Editing a minibinder against a Rhizobium BON domain protein

A phenylalanine sits in a loop of our target, offering an aromatic ring beside strands lined with valines and serines. The target is a BON domain-containing protein from Rhizobium, and the binder is a helical protein of 92 residues.

Target sequence: MVFKERTFFGTDPGDVAADQPADLEARVADTLAAMRDIEASDVSVVSRGNTIVLSGFIGSPDEADRAVEAAKSVEGVNEVVNQLTIPEMRN

Starting binder: SELEAIMREIREEAKKLLAVQRDMIRAGLFNEEALNIFEEGMEVISKAMMLGKREPKSEEERRRALSTLREYLNEIKAYISELEELKRRLAQ

Modelled complex:
């Protein structure tokens, strides 16, 4: 069984220093895309080393918290930096 | 429609801002100054998205919304340019 995944923005992660970090972006992106309680289509996932930076747009602070925790749960992730923007500020 | 066209432009600029951020993160150049510029640009995009979702009730309201959206679009482009300039400066 071989599963290959792209980032949400369709770019190759060819700039990452190690093969685990490139695979890491894809695995985090897949995890977020599979969640039924958040809308992840506008979320950007970028790795540097074992740090994941989440950015882009998400629907609420609760969804942001869930996305961050889900990213942290992925094997190989040591740190998650939350840079997500919530367009409905104070809804 | 003209409203749809400007919202498409705003979405394209949002993708561009995120791409610059991604490139800087991967290169190790996304510092606190970069974060500040990025967050300001994302905030303007957020305002534009909120305004673009509203259904204008009159032609006057539509024209004001379009004018405001064009101002936001220009601001977003300025923040992208500012971030790109910082990227160049940090990369030497």
């Amino acid at each position: 069984m071989v599963f290959k995944e792209r980032t949400f923005f369709g770019t190759d992660p060819g700039d990452v220093a190690a093969d685990q970090p490139a695979d890491l972006e894809a695995r985090v992106a897949d995890t977020l895309a599979a969640m039924r309680d958040i809308e992840a289509s506008d979320v950007s996932v970028v790795s540097r080393g074992n740090t994941i930076v989440l950015s882009g747009f998400i629907g609420s602070p609760d969804e942001a918290d869930r996305a961050v925790e889900a990213a942290k749960s992925v094997e190989g992730v040591n740190e998650v930096v939350n840079q997500l923007t919530i367009p409905e500020m104070r809804n | 429609s003209e409203l749809e066209a400007i919202m498409r432009e705003i979405r394209e600029e949002a993708k561009k801002l995120l791409a610059v951020q991604r490139d800087m993160i991967r290169a190790g150049l996304f510092n606190e100054e970069a974060l500040n510029i990025f967050e300001e640009g994302m905030e303007v995009i957020s305002k534009a998205m909120m305004l673009g979702k509203r259904e204008p009730k009159s032609e006057e309201e539509r024209r004001r919304a379009l004018s405001t959206l064009r101002e936001y679009l220009n601001e977003i482009k300025a923040y992208i340019s500012e971030l790109e300039e910082l990227k160049r400066r940090l990369a030497q």

Every structure here is computed, and every change in binding is a model's judgment of the interface rather than a measurement.

That phenylalanine is target F57. The binder's second helix covers it with M42, I45 and M49. From the first helix, binder I25 rests on target V46 and V53, Q21 hydrogen-bonds to target S55 and Q83, and R26 forms a salt bridge with target E25. We compare each mutant with the parent sequence, meaning the best design so far.

Introducing Q21Y is predicted to lower binding sharply. The first-helix tyrosine keeps the hydrogen bond to target Q83 and leans against that residue, but loses the bond to S55. A large ring may fit poorly in this polar spot.

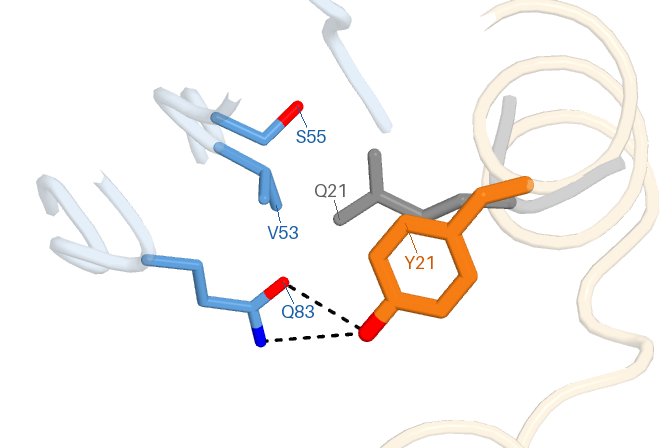
Q21Y beside target V53, S55 and Q83, with the old side chain gray, the new one orange and target residues blue. Only one of the repeated predictions is pictured each time, with dashes for its possible hydrogen bonds; a bond that most other predictions lack is treated as absent in the text.

Introducing A14G, I25V and M49Y greatly decreases predicted affinity, and the binder docks differently. Y49 adds target T85 to the methionine's contacts with F57 and P87, while position 14 still only grazes F57. The shorter V25 loses target V46 and V53, a plausible cost, though we cannot separate the edits.

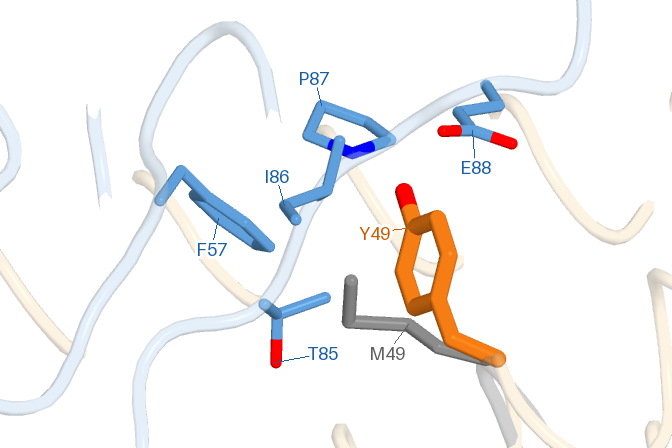
M49Y near target F57, T85 and P87, with the old binder overlaid on the new pose.

The L73K, N74S mutant is predicted to bind better. Neither third-helix position holds on to the target before or after, so direct contacts do not explain the gain. The binder settles a little differently: L18 leaves target S55 and G56, L3 reaches target V2, and R11 meets target F8. This mutant becomes the parent sequence.

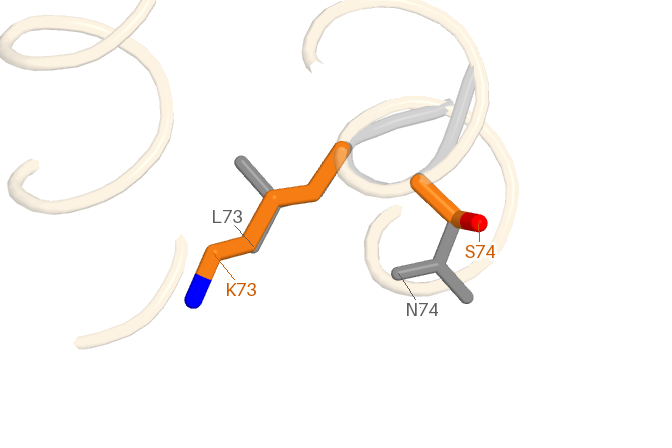
L73K and N74S, with the old binder overlaid on the new pose and no target residue near enough to draw.

With L3M, R11L and R54K, binding is expected to fall steeply. Binder R11 had touched target F8 and F9 and hydrogen-bonded to the F8 backbone; leucine does neither. Position 3 and loop position 54 both lose target V2. The binder's hold on the target's N-terminal stretch seems to loosen, though no single edit can be blamed.

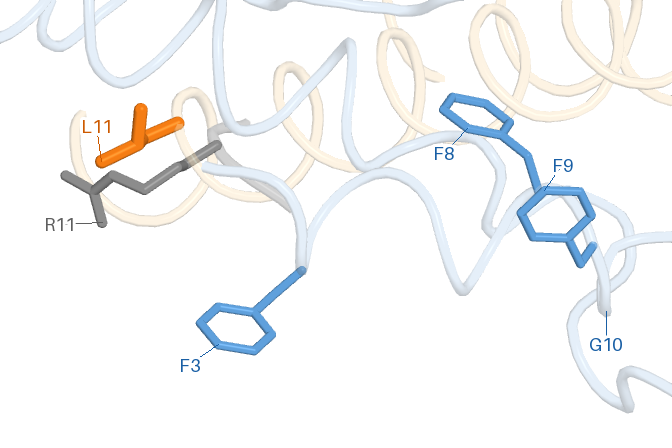
R11L with target F3, F8, F9 and G10.

R11W alone decreases computed affinity. The tryptophan lies against target D42 and F57 in place of F8 and F9, and as the binder moves, its L3 and A14 lose their N-terminal partners too. Arginine's flexible reach and hydrogen bonding may suit this arrangement better than a rigid ring.

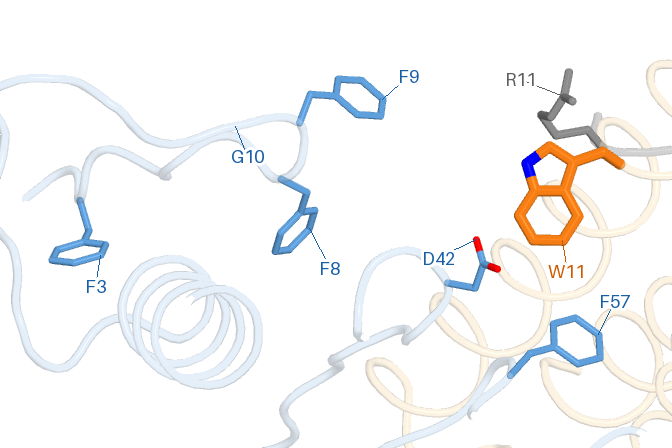
R11W with target F8, F9, D42 and F57.

The R26F, S46N, K53V mutant is predicted to bind far worse, and the model cannot place it reliably. In the parent sequence, R26 makes salt bridges with target D19 and E25, while S46 touches target P87 and K53 touches target F3. Phenylalanine cannot pair with those acids, which is one possible cause.

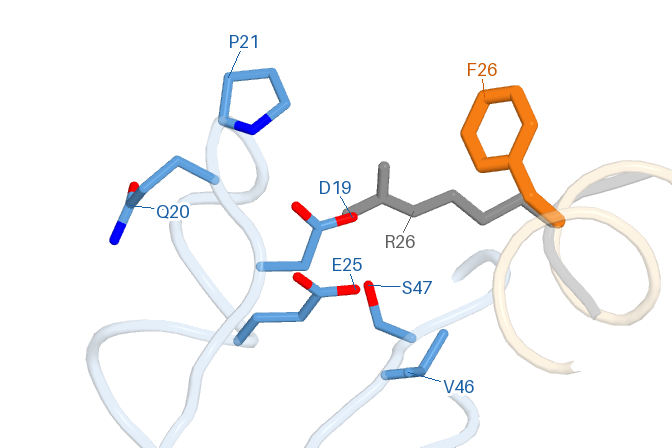
R26F near target D19, E25 and V46, with the mutant overlaid on the earlier design's pose.

Introducing R11K, A19R and the reversion K73L should lower binding, according to the model. Lysine keeps the charge at position 11 but loses target F8 and F9, suggesting that charge alone cannot hold them. Positions 19 and 73 stay clear of the target, although undoing part of the earlier improvement could also matter.

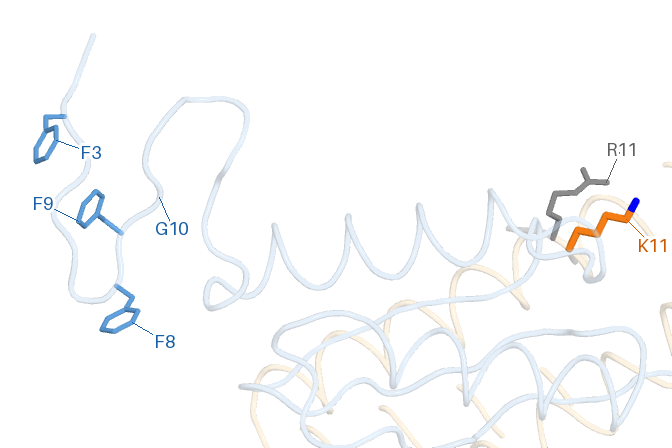
R11K with target F3, F8, F9 and G10.

S46G leaves predicted affinity about unchanged. The second-helix serine rested against target P87, and glycine only brushes P87 and F57. The serine side chain apparently contributes little, and we keep the parent sequence.

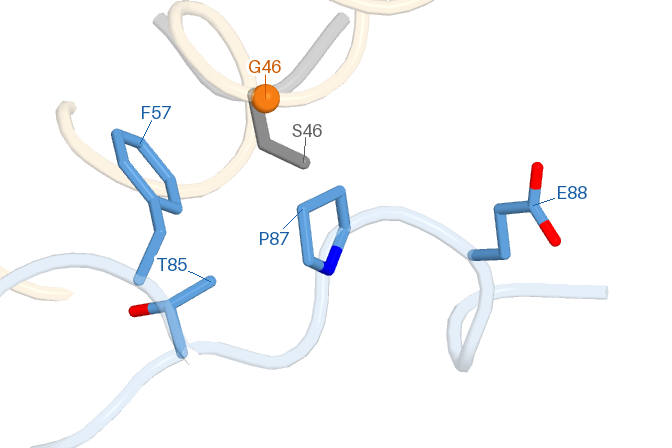
S46G with target F57, T85, P87 and E88.

The K47Y mutant is expected to bind better. The second-helix lysine had no lasting partner, whereas tyrosine lies along target E88, M89 and R90. Its broad ring plausibly gives those long side chains a surface to rest on. The binder's third helix joins in, with Y72 against target R90 and E75 forming a salt bridge to it. We carry K47Y forward.

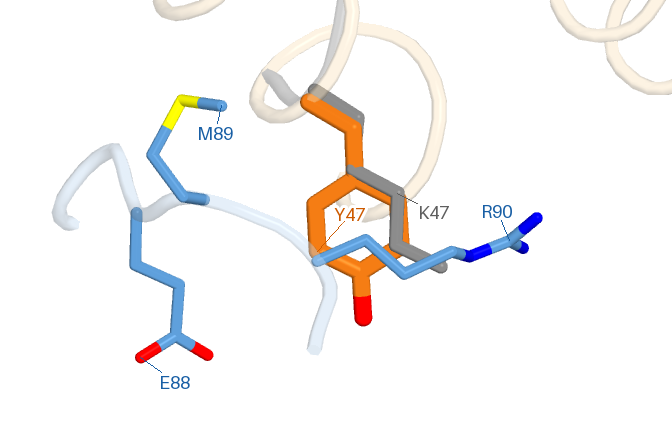
K47Y with target E88, M89 and R90.

Introducing Q21H and I45F lowers modelled binding. Histidine keeps the hydrogen bond to target Q83 but not to S55. F45 retains target F57 and loses F8, and binder R11 and A14 also let go of F8. The bulkier ring might crowd this area, but either edit could be responsible.

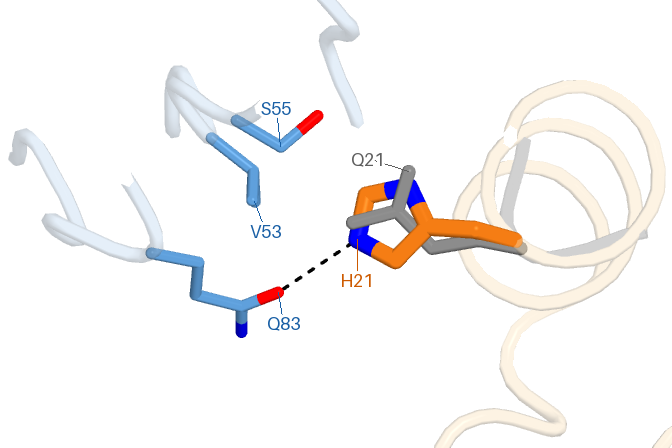
Q21H with target V53, S55 and Q83.

Together, L35F and Y47L greatly decrease predicted affinity. In the second helix, F35 touches target Q83 just as leucine did. L47, however, keeps only target R90, giving up E88 and M89. That fits a need for a broad ring at 47, although L35F and the accompanying movement of the binder may contribute.

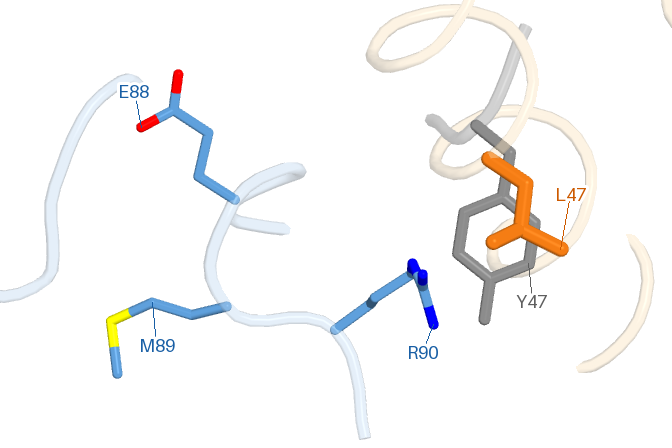
Y47L with target E88, M89 and R90.

The K15F, M42I, E75K mutant is expected to bind worse. Position 15 leaves target F9 and merely skims S41 and D42. Isoleucine at 42 keeps target F57 and trades G56 for T85. K75 loses the salt bridge to target R90, as we might expect when a positive charge replaces a negative one. The binder also moves, so the cause stays uncertain.

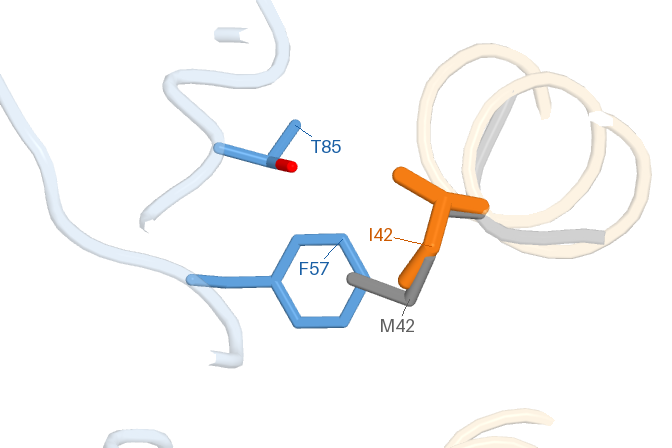
M42I with target F57 and T85, with the old binder overlaid on the new pose.

With R11Q, K15V and Q21K, predicted binding drops heavily, and no dependable docking emerges. These first-helix edits replace R11, which touched target F8 and F9, K15, which touched F9, and Q21, which bonded to target S55 and Q83. Disturbing both patches at once may be too much.

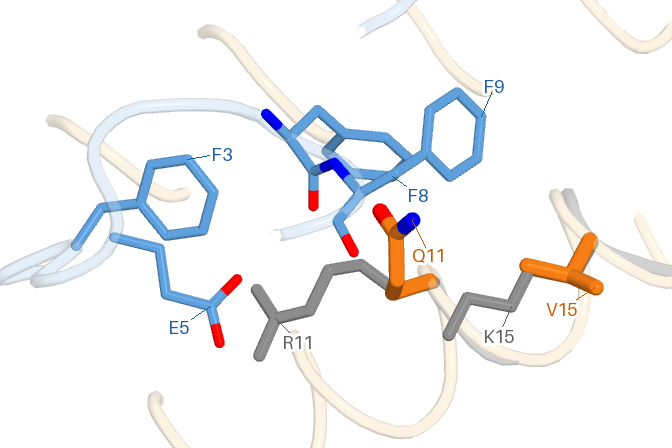
R11Q and K15V near target F3, F8 and F9, with the mutant overlaid on the earlier design's pose.

Introducing I45G leaves computed affinity roughly where it was. Isoleucine touched target F8 and F57, while glycine hardly reaches F57. The binder slides, bringing L18 onto target G56 and taking R11 and A14 off F8. Those F8 contacts therefore seem dispensable here, which cautions us against explaining earlier losses by them alone. The parent sequence stays.

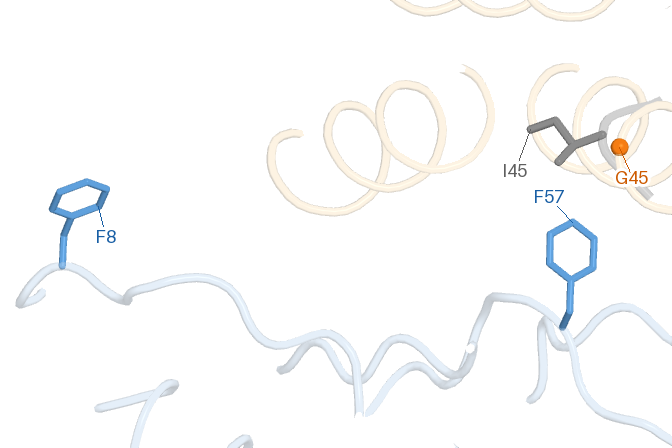
I45G with target F8 and F57.

The Q21H, I45G, S46G mutant is predicted to bind better. H21 hydrogen-bonds to target Q83 without S55, both glycines only skim target F57, and the binder repositions so that M42 gains target T85. Each glycine was about neutral in its own test, and histidine was part of a lower-ranked mutant with F45. Perhaps small residues let the second helix settle more favorably, but the credit belongs to the combination, which becomes the parent sequence.

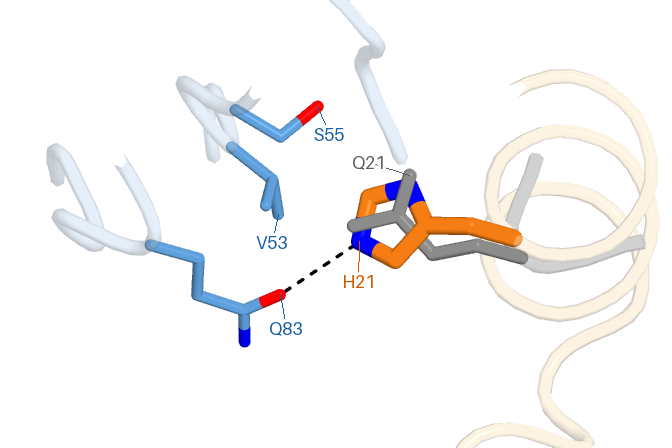
Q21H with target V53, S55 and Q83.

Introducing A14F and H21L is predicted to lower binding. F14 makes firmer contact with target F57 than alanine did, but leucine at 21 cannot hydrogen-bond with its side chain and loses target Q83. The added ring may not make up for that polar link, or may itself be unfavorable.

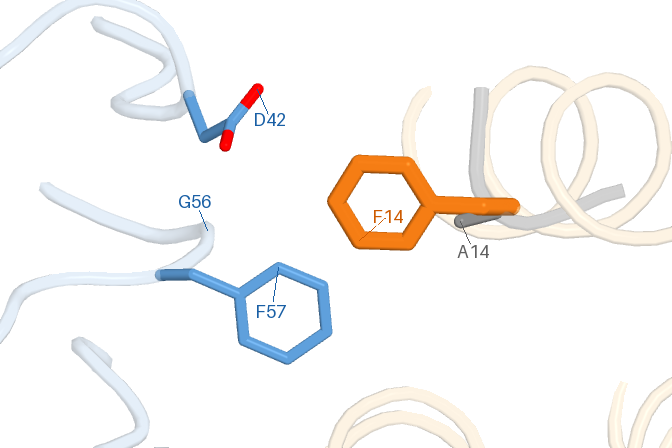
A14F with target D42, G56 and F57.

L18Y, I25A and E75L together greatly decrease expected affinity, leaving the binder's placement uncertain. In the parent sequence, L18 sits against target G56, I25 covers target V46 and V53, and E75 pairs with target R90. The edits add bulk, trim a hydrophobic contact and remove a charge, and any of these could hurt.

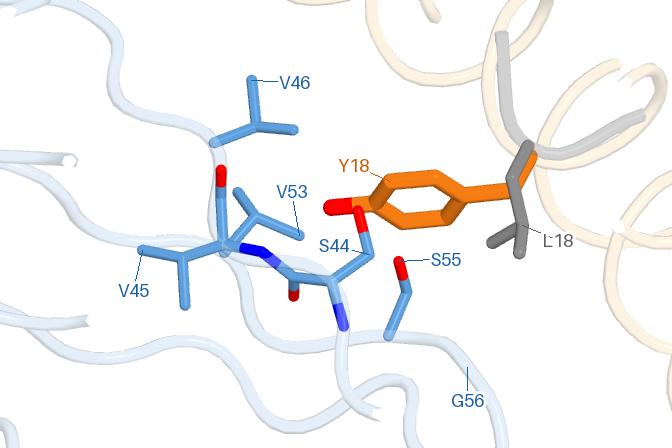
L18Y near target S44, S55 and G56, with the mutant overlaid on the earlier design's pose.

The best design overall carries Q21H, I45G, S46G, K47Y, L73K and N74S. It is predicted to bind far better than the starting binder, and the model is confident of its interface.

Final binder: SELEAIMREIREEAKKLLAVHRDMIRAGLFNEEALNIFEEGMEVGGYAMMLGKREPKSEEERRRALSTLREYKSEIKAYISELEELKRRLAQ

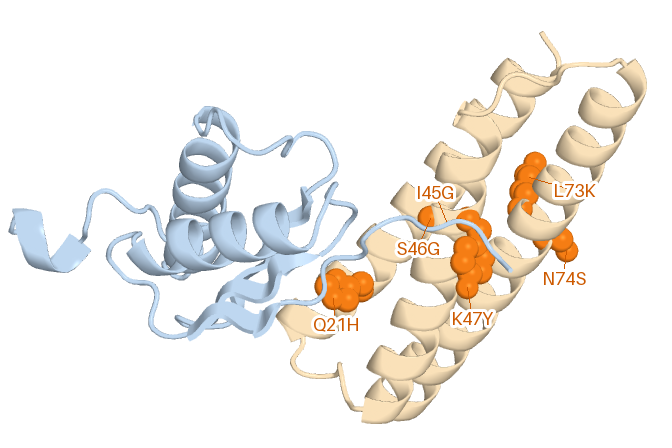
The final complex, with the target pale blue, the binder pale orange and side chains that differ from the start shown as orange spheres.

So what does this target want? Along its strands, the predictions favor hydrophobic cover: binder I25 over target V46 and V53, F38 against S55, and L35 beside Q83. They favor a moderately sized hydrogen-bonding residue at binder position 21, histidine or glutamine, facing target Q83, and R26 opposite target E25. Around target G56 and F57, binder L18, M42 and M49 supply the contact, while positions 45 and 46 can be as small as glycine.

At the target's C-terminal end, the predictions favor an aromatic ring at binder position 47, the only single edit that improves predicted binding. Binder M50 and R54 join it on target M89, and Y72 and the acidic E75 meet target R90. Away from the interface, they favor K73 and S74 as a pair.

The predictions argue most directly against tyrosine at binder position 21 and tryptophan at 11. More tentatively, because these edits came in groups, they argue against shortening I25, replacing Y47 with leucine, or removing the charges of R26 and E75.